Substitutions in a minibinder against an HDIG domain-containing protein

The surface covered by the binder was a largely helical patch on an HDIG domain-containing protein from Clostridiaceae, where nonpolar side chains lay among acidic and basic ones. The target sequence, which may represent one domain of the protein, was: MKDKKEIFKEIDIHLLMDKKPSDYLSRLFEDEFVSKTYPFTMINDLKKIEQNRKYHPEGDVFTHTLMVVDEAASRREKSKDPRVFMWAAFLHDIGKAPTTRVTEGRVTSYNHEKFGSKMAYEFLKEFTDDDEFIKKVVAMVRWHMEALYVIKNMAFSSIGEMLKEVSLDEIALLNLCDRIGRGDMSDEKVRDEMKGIKMFVEKCKEYKGHKT

The starting design was a minibinder of 71 residues: QDLFYYDEEFARDLVEPLEEYAKNRKTNPDYRFSPGTKHFLRRILRAYERKARRQGNLELAAKLAAVLKEL

The predicted pose of the binder on its target:
């Protein structure tokens, strides 16, 4: 009989150590026990969640999540807390299951990062009492959309609140992985996304400079 | 102790999407949350409904109870 705490420990090792964690994770979520056992069902549900094909030609959210995890794995040595970083990549879109709507061909997922932060908390609390680890991952999930809001000058952006909870370098690195972990990413598109992340970082530094 | 700290703004943001879910489910039986998503939603809705009622926000508490019943 499989033990869900043992499965959590194996996921943790593979996220931290594998060059391509998607190979392990895709096989793991083909297992009937895993796909049907709470809280892993939160991840398995993402297989059914469609995305806007213009921006996500890879299709469903589970496929996108695995691509983001692989991008994160290739960059995790740049993180000051690779375990937090890799778990944040794995859980970042978990909130899309309850929030994604398709209306007349349009796909939206409003508030998925707020839903996702509460779902990520419940997910991790099933397996560990490491409250600092949980807090850090949950904060990364909560704020993973903020770079987009800042770049687009959206009125509800909250740089100050974000910087109280996450490292700028860590959330920028996660956002980069999220933006390039998509299908049909040419070298030019990757360079464009990197420019956007640089702009996000500069705007946050300007915010900090004005608050001295 | 409740797993979730109370977030009134988020509690209000839950209502409309879940009301829409309930309407769509009546016309399309295949339009259903998974058991895992339902488990999460039931837990947070129960916690939030209790807190809203304790604070005297009976309108919000009633809306949360109604959407919980439809899950």
């Amino acid at each position: 009989m499989k033990d869900k705490k043992e499965i959590f420990k194996e996921i943790d090792i593979h996220l931290l150590m594998d060059k391509k964690p998607s190979d392990y994770l895709s096989r793991l979520f083909e297992d009937e026990f895993v796909s049907k056992t709470y809280p892993f069902t939160m991840i398995n549900d993402l297989k059914k969640i469609e995305q806007n094909r213009k921006y996500h030609p890879e299709g469903d959210v589970f496929t996108h999540t695995l691509m983001v995890v692989d991008e994160a794995a290739s960059r995790r040595e740049k993180s000051k807390d690779p375990r937090v970083f890799m778990w944040a990549a794995f859980l970042h879109d978990i909130g899309k299951a309850p929030t994604t709507r398709v209306t007349e061909g349009r796909v939206t997922s409003y508030n998925h990062e707020k839903f996702g932060s509460k779902m990520a908390y419940e997910f991790l609390k099933e397996f560990t009492d490491d409250d600092e680890f949980i807090k850090k991952v949950v904060a990364m999930v909560r704020w993973h959309m903020e770079a987009l809001y800042v770049i687009k000058n959206m009125a509800f952006s909250s740089i100050g609140e974000m910087l109280k909870e996450v490292s700028l370098d860590e959330i920028a690195l996660l956002n980069l992985c999220d933006r390039i972990g998509r299908g049909d990413m040419s070298d030019e598109k990757v360079r464009d996304e990197m420019k956007g992340i640089k702009m996000f970082v500069e705007k946050c530094k300007e915010y900090k400079g004005h608050k001295t | 102790q409740d797993l979730f700290y109370y977030d009134e703004e988020f509690a209000r943001d839950l209502v409309e999407p879940l009301e829409e879910y309930a309407k769509n489910r009546k016309t399309n039986p295949d339009y259903r949350f998974s058991p895992g998503t339902k488990h999460f939603l039931r837990r947070i809705l129960r916690a939030y409904e209790r807190k809203a009622r304790r604070q005297g926000n009976l309108e919000l508490a009633a809306k949360l109870a109604a959407v919980l019943k439809e899950l």

All structures and binding effects described here were predicted by a model, and experiments might show something different.

In the starting complex, the binder's first helix lay against target R101, K114, F115 and K118, while its second helix met target Y38, D45, P98, K118, M119 and E122. The N-terminal loop and the loop between these helices added further contacts. Each mutant was made from, and compared with, the best design up to that point, called the reference. All substitutions were in the binder.

(1) H39R replaced a histidine in the second helix that rested against target Y38. The modelled interaction became weaker, and the mutant could not be placed reliably on the target. A compact ring may have suited the tyrosine better than a long, flexible, charged side chain did.

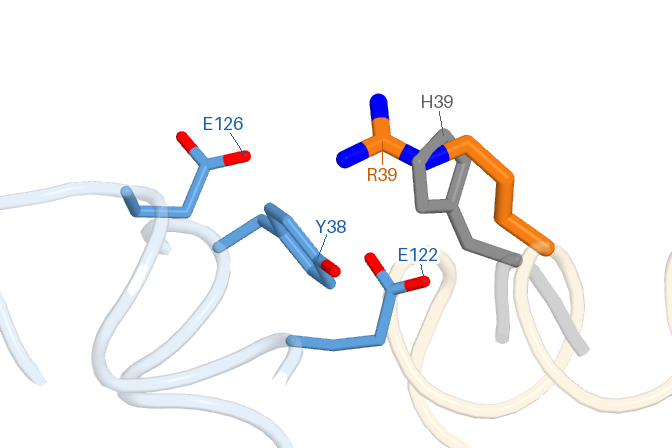
H39R is shown with the old side chain in gray, the new one in orange, and target Y38, E122 and E126 in blue. These views use one predicted model apiece and draw its polar contacts as dashes; some don't hold up in repeat predictions, and the text doesn't count them.

(2) S34D changed a serine, in the loop before the second helix, that formed a hydrogen bond with target D45. This weakened the modelled interaction and left the binding mode uncertain. A likely cause was repulsion between the new carboxylate and that of target D45.

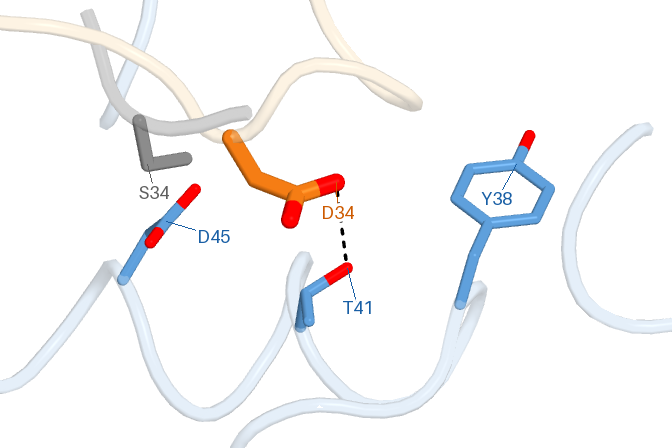
S34D is shown with target Y38, T41 and D45.

(3) E9M exchanged a first-helix glutamate that only grazed target K114. The modelled interaction was weaker, with no dependable geometry to inspect. Opposite charges attract even without close contact, so removing an acid near this lysine may have mattered.

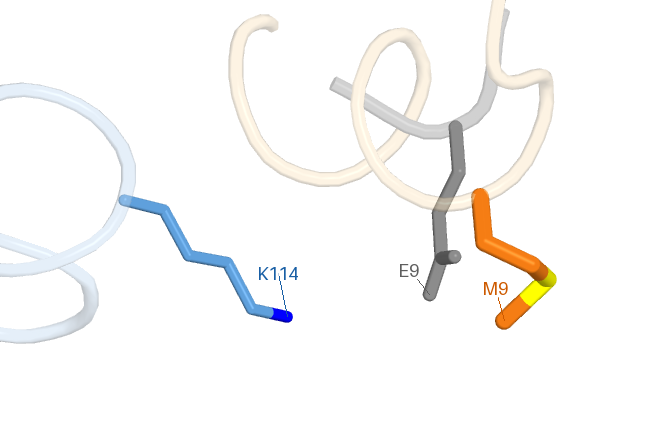
E9M is shown with target K114.

(4) E9Y placed a tyrosine at the same position, on the fringe of target K114. Again the modelled interaction weakened, and the binder's placement was unresolved. That two neutral side chains of different shape both fared worse suggested that the lost charge was the common cause.

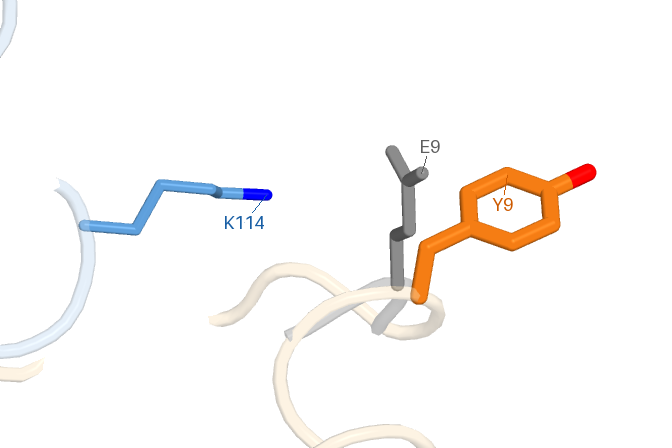
E9Y, overlaid on the reference pose, is shown with target K114.

(5) T37K altered a second-helix threonine that hydrogen-bonded to target D45 and lay against target P98. The result was a weaker modelled interaction, without a trustworthy set of new contacts. Although lysine can pair with aspartate, it was probably too long for a site where threonine made both polar and nonpolar contacts at short range.

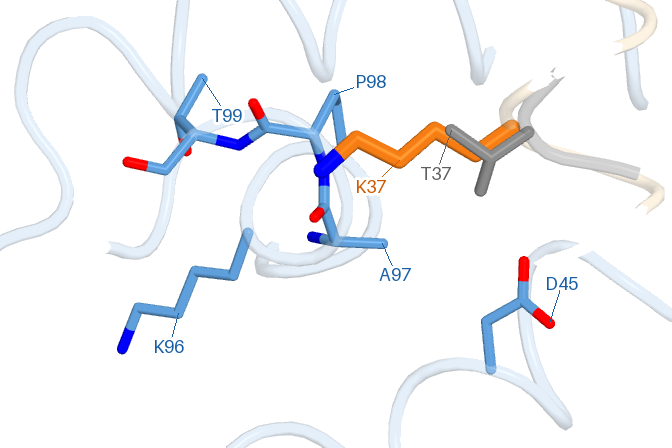
T37K, overlaid on the reference pose, is shown with target D45, A97 and P98.

(6) L3F replaced a leucine in the N-terminal loop that made only glancing contact with target Y121 and E122. The modelled interaction grew weaker, and no clear arrangement of the complex emerged. The leucine's marginal contacts did not explain the loss. The starting design remained the reference.

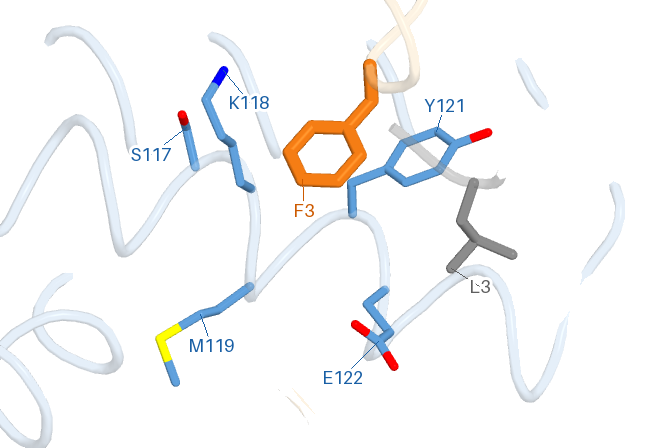
L3F, overlaid on the reference pose, is shown with target K118, Y121 and E122.

(7) F40W enlarged a second-helix aromatic residue that sat against target K118 and M119. The modelled interaction became stronger, and the mutant became the reference. Tryptophan kept both contacts and also reached target M42, F115 and E122. Its larger ring system presumably covered more of the nonpolar surface formed by the methionines, the phenylalanine and the hydrocarbon stem of the lysine.

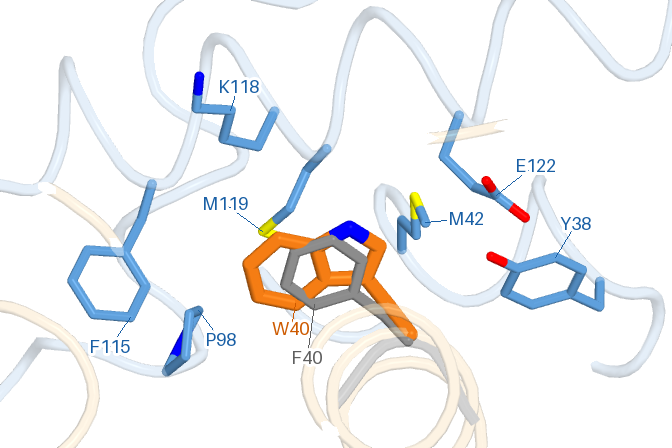
F40W is shown with target M42, F115, K118, M119 and E122.

(8) W40M put methionine in place of the tryptophan that spanned target M42, F115, K118, M119 and E122. The modelled interaction was far weaker, and the binder had no well-defined position. Hydrophobic character alone seemed insufficient here: of the three residues examined, the one with the broadest rigid face did best.

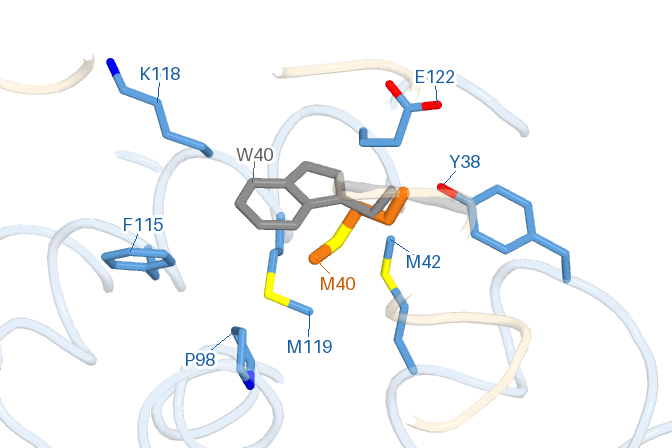
W40M, overlaid on the reference pose, is shown with target M42, F115, K118, M119 and E122.

(9) D7N converted an aspartate in the N-terminal loop, which lay against target K118 and formed a salt bridge with it, to the corresponding amide. A much weaker modelled interaction followed, and new contacts could not be assigned with confidence. Because asparagine is nearly the same size as aspartate, the result pointed to the negative charge as the important feature.

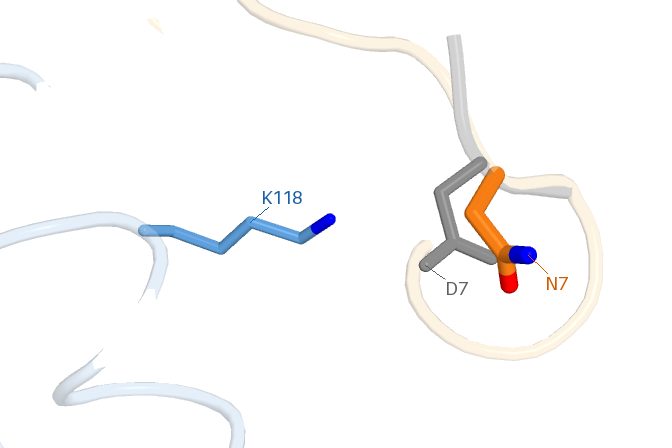
D7N, overlaid on the reference pose, is shown with target K118.

(10) P17L changed a first-helix proline whose contact with target R101 was a backbone hydrogen bond. The modelled interaction became far stronger, and the substitution was carried forward with F40W. Leucine settled against target P98, T99 and F115, and binder D13 also came into contact with target F115. The branched side chain probably filled a nonpolar recess, and removing a proline may also have allowed a more regular helix.

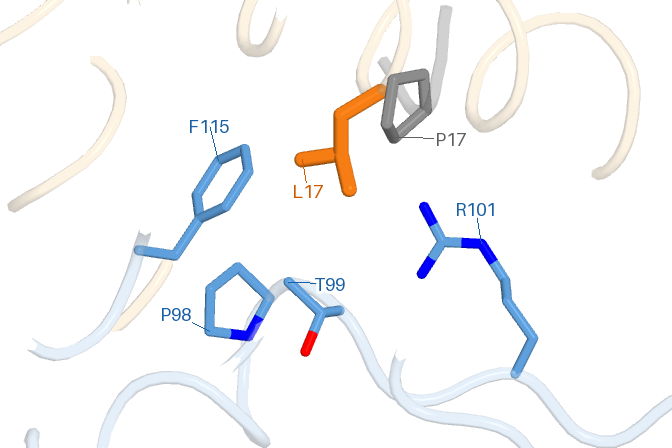
P17L is shown with target P98, T99, R101 and F115.

(11) F4M replaced a phenylalanine in the N-terminal loop that had started beside target K118 and E122 but now rested on target K135 and V138. The strength of the modelled interaction was essentially unchanged, so the reference was retained. Methionine touched target Y121 and K135. The shifting partners suggested an adaptable stretch of loop in which either hydrophobic residue could serve.

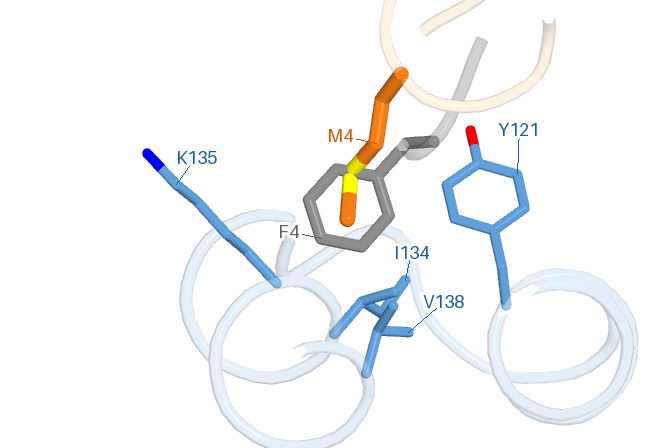
F4M is shown with target Y121, K135 and V138.

(12) L17F introduced an aromatic ring where leucine met target P98, T99 and F115. This made the modelled interaction weaker, and leucine was kept. Phenylalanine contacted target T99, R101 and F115, but not P98. Although binder D7 gained contact with target K118, binder E9 lost its salt bridge to target K114, binder D13 its contact with target F115, and binder T37 its hydrogen bond to target D45. The bulkier ring appeared to fit the recess poorly and to shift the binder as a whole.

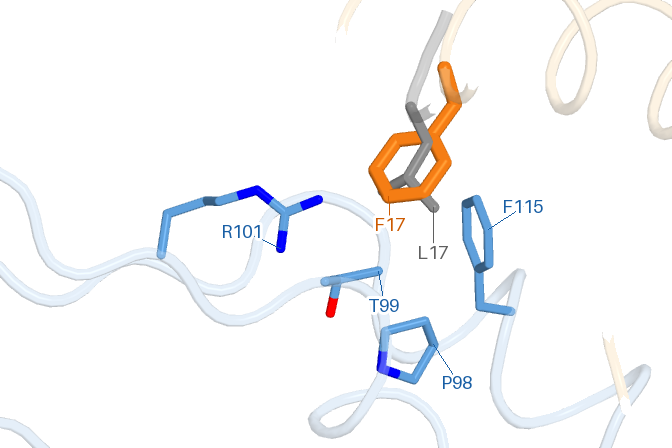
L17F is shown with target P98, T99, R101 and F115.

(13) Y31Q exchanged a tyrosine, in the loop between the helices, that hydrogen-bonded to target R101. The modelled interaction held about level, and the substitution was not adopted. Glutamine bonded instead to the backbone of target V102, while binder W40 gained a hydrogen bond to target E122. These polar contacts were apparently worth about as much as the one they replaced.

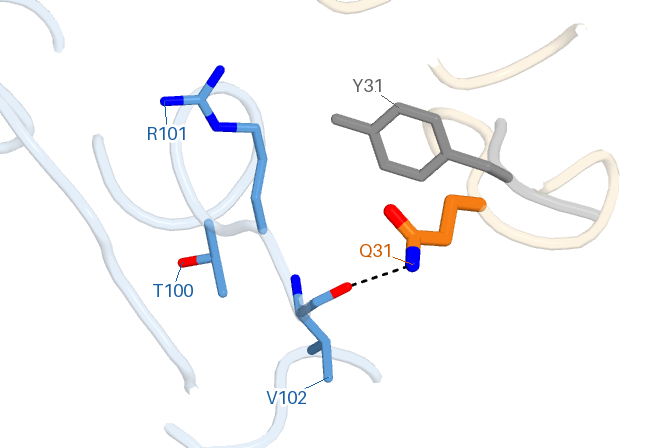
Y31Q is shown with target T100, R101 and V102.

(14) E9D shortened the first-helix glutamate, which in this reference formed a salt bridge with target K114. There was little change in the modelled interaction, and glutamate stayed. Aspartate made no persistent contact with the target. Together with the methionine and tyrosine mutants, this suggested that a nearby negative charge mattered more than a particular salt bridge, although those two were tested in an earlier design.

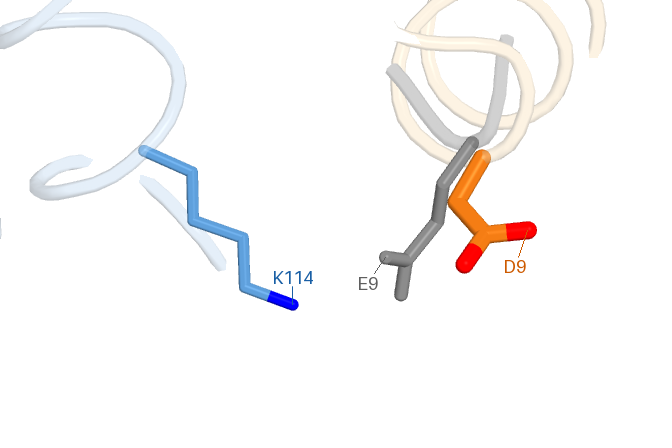
E9D is shown with target K114.

(15) S34P returned to the loop serine, which now lay against target D45 without its original hydrogen bond. The modelled interaction strengthened, making this mutant the reference. Proline kept the contact with target D45. Elsewhere, binder E20 gained a salt bridge to target R101, binder T37 met target A97 and binder R43 met target E122, while binder L14 left target F115. Proline may have stiffened the approach to the second helix without the charge repulsion proposed for aspartate.

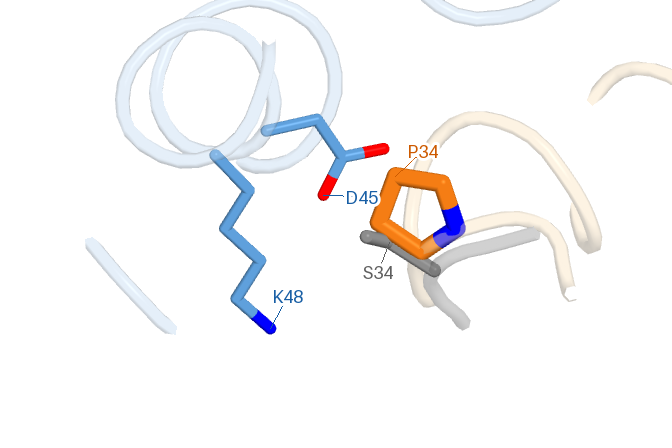
S34P is shown with target D45 and K48.

(16) L3H and Y5P were introduced together in the N-terminal loop, where the leucine now rested on target K125 and the tyrosine just brushed target K118. The pair gave a stronger modelled interaction, and both were carried forward. Histidine lay against target E122, K125 and E126 and hydrogen-bonded to both glutamates, while proline sat on target Y121. Binder Q1 gained packing and a hydrogen bond with target K125, whereas binder R43 lost its packing against target Y38 and E122. Histidine offered hydrogen bonds unavailable to leucine or the phenylalanine tried earlier, and proline may have ordered the loop. Neither substitution was tested alone, so the gain could not be assigned to either.

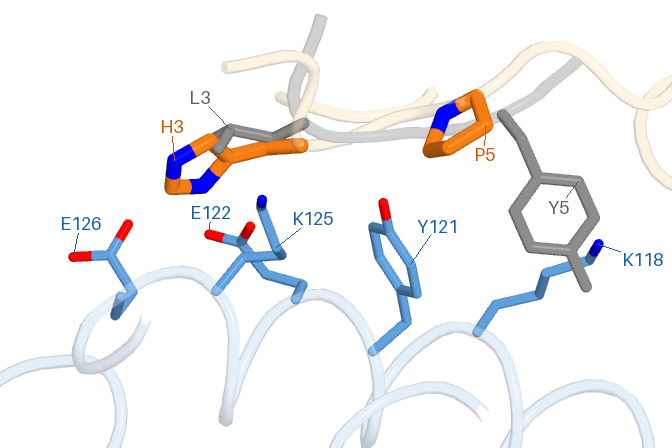
L3H and Y5P are shown with target K118, Y121, E122, K125 and E126.

(17) P35M replaced a proline at the start of the second helix that scarcely reached target D45 and K48. The modelled interaction remained much as before, and the reference stood. Methionine extended to target K36 and T41. These added contacts brought no evident benefit, perhaps because they were peripheral or were offset by the loss of proline's rigidity.

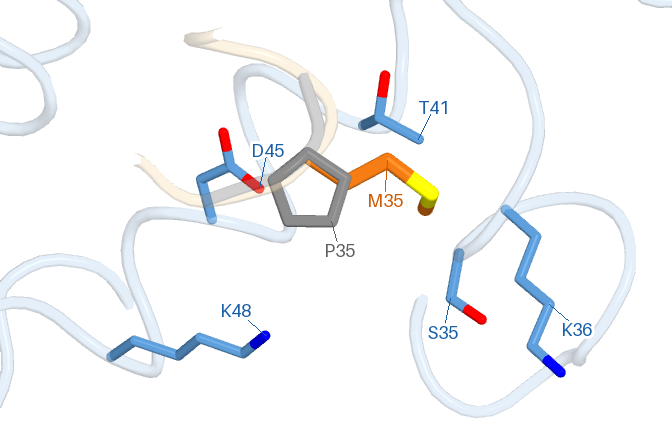
P35M is shown with target K36, T41, D45 and K48.

The best design overall was mutant 16, which combined L3H, Y5P, P17L, S34P and F40W. Its modelled interaction was far stronger than that of the starting design, and its interface was predicted with confidence. Its sequence was: QDHFPYDEEFARDLVELLEEYAKNRKTNPDYRFPPGTKHWLRRILRAYERKARRQGNLELAAKLAAVLKEL

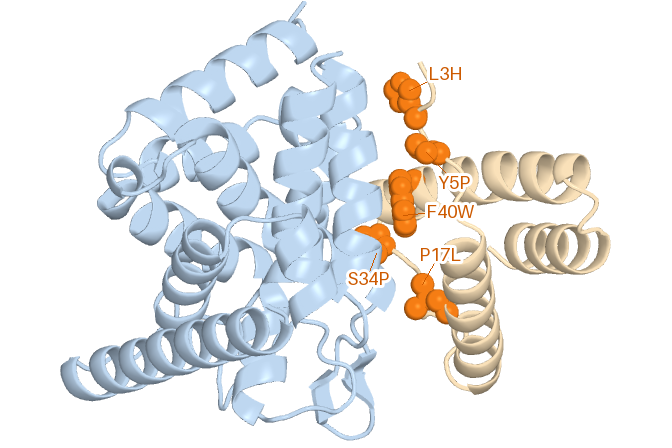
The whole final complex is shown with the target in pale blue, the binder in pale orange, and the side chains that differ from the start as orange spheres.

Taken together, the predictions favored a binder with two well-fitted hydrophobic anchors that shared target F115. Binder position 40 was best served by tryptophan, whose broad ring also covered target M42, K118 and M119. Position 17 was best served by leucine, which reached target P98 and T99. Size had to match the site: a larger aromatic residue helped at position 40, whereas moving from leucine to phenylalanine hurt at position 17.

Around these anchors, the predictions favored acidic binder residues facing the target's lysines, especially aspartate at position 7 opposite target K118, and either acid at position 9 near target K114. Beside target D45 they favored compact, uncharged residues, namely proline at position 34 and threonine at 37, and against target Y38 they preferred histidine at 39. Histidine at position 3 and proline at 5 were favored as a pair along the target helix bearing Y121 to E126. Positions 4, 31 and 35 each tolerated the one alternative tried. The changes to avoid, according to the predictions, were neutralizing position 7 or 9, placing an acid at 34 or a long basic side chain at 37 or 39, using phenylalanine at 3 or 17, and giving up the aromatic ring at 40.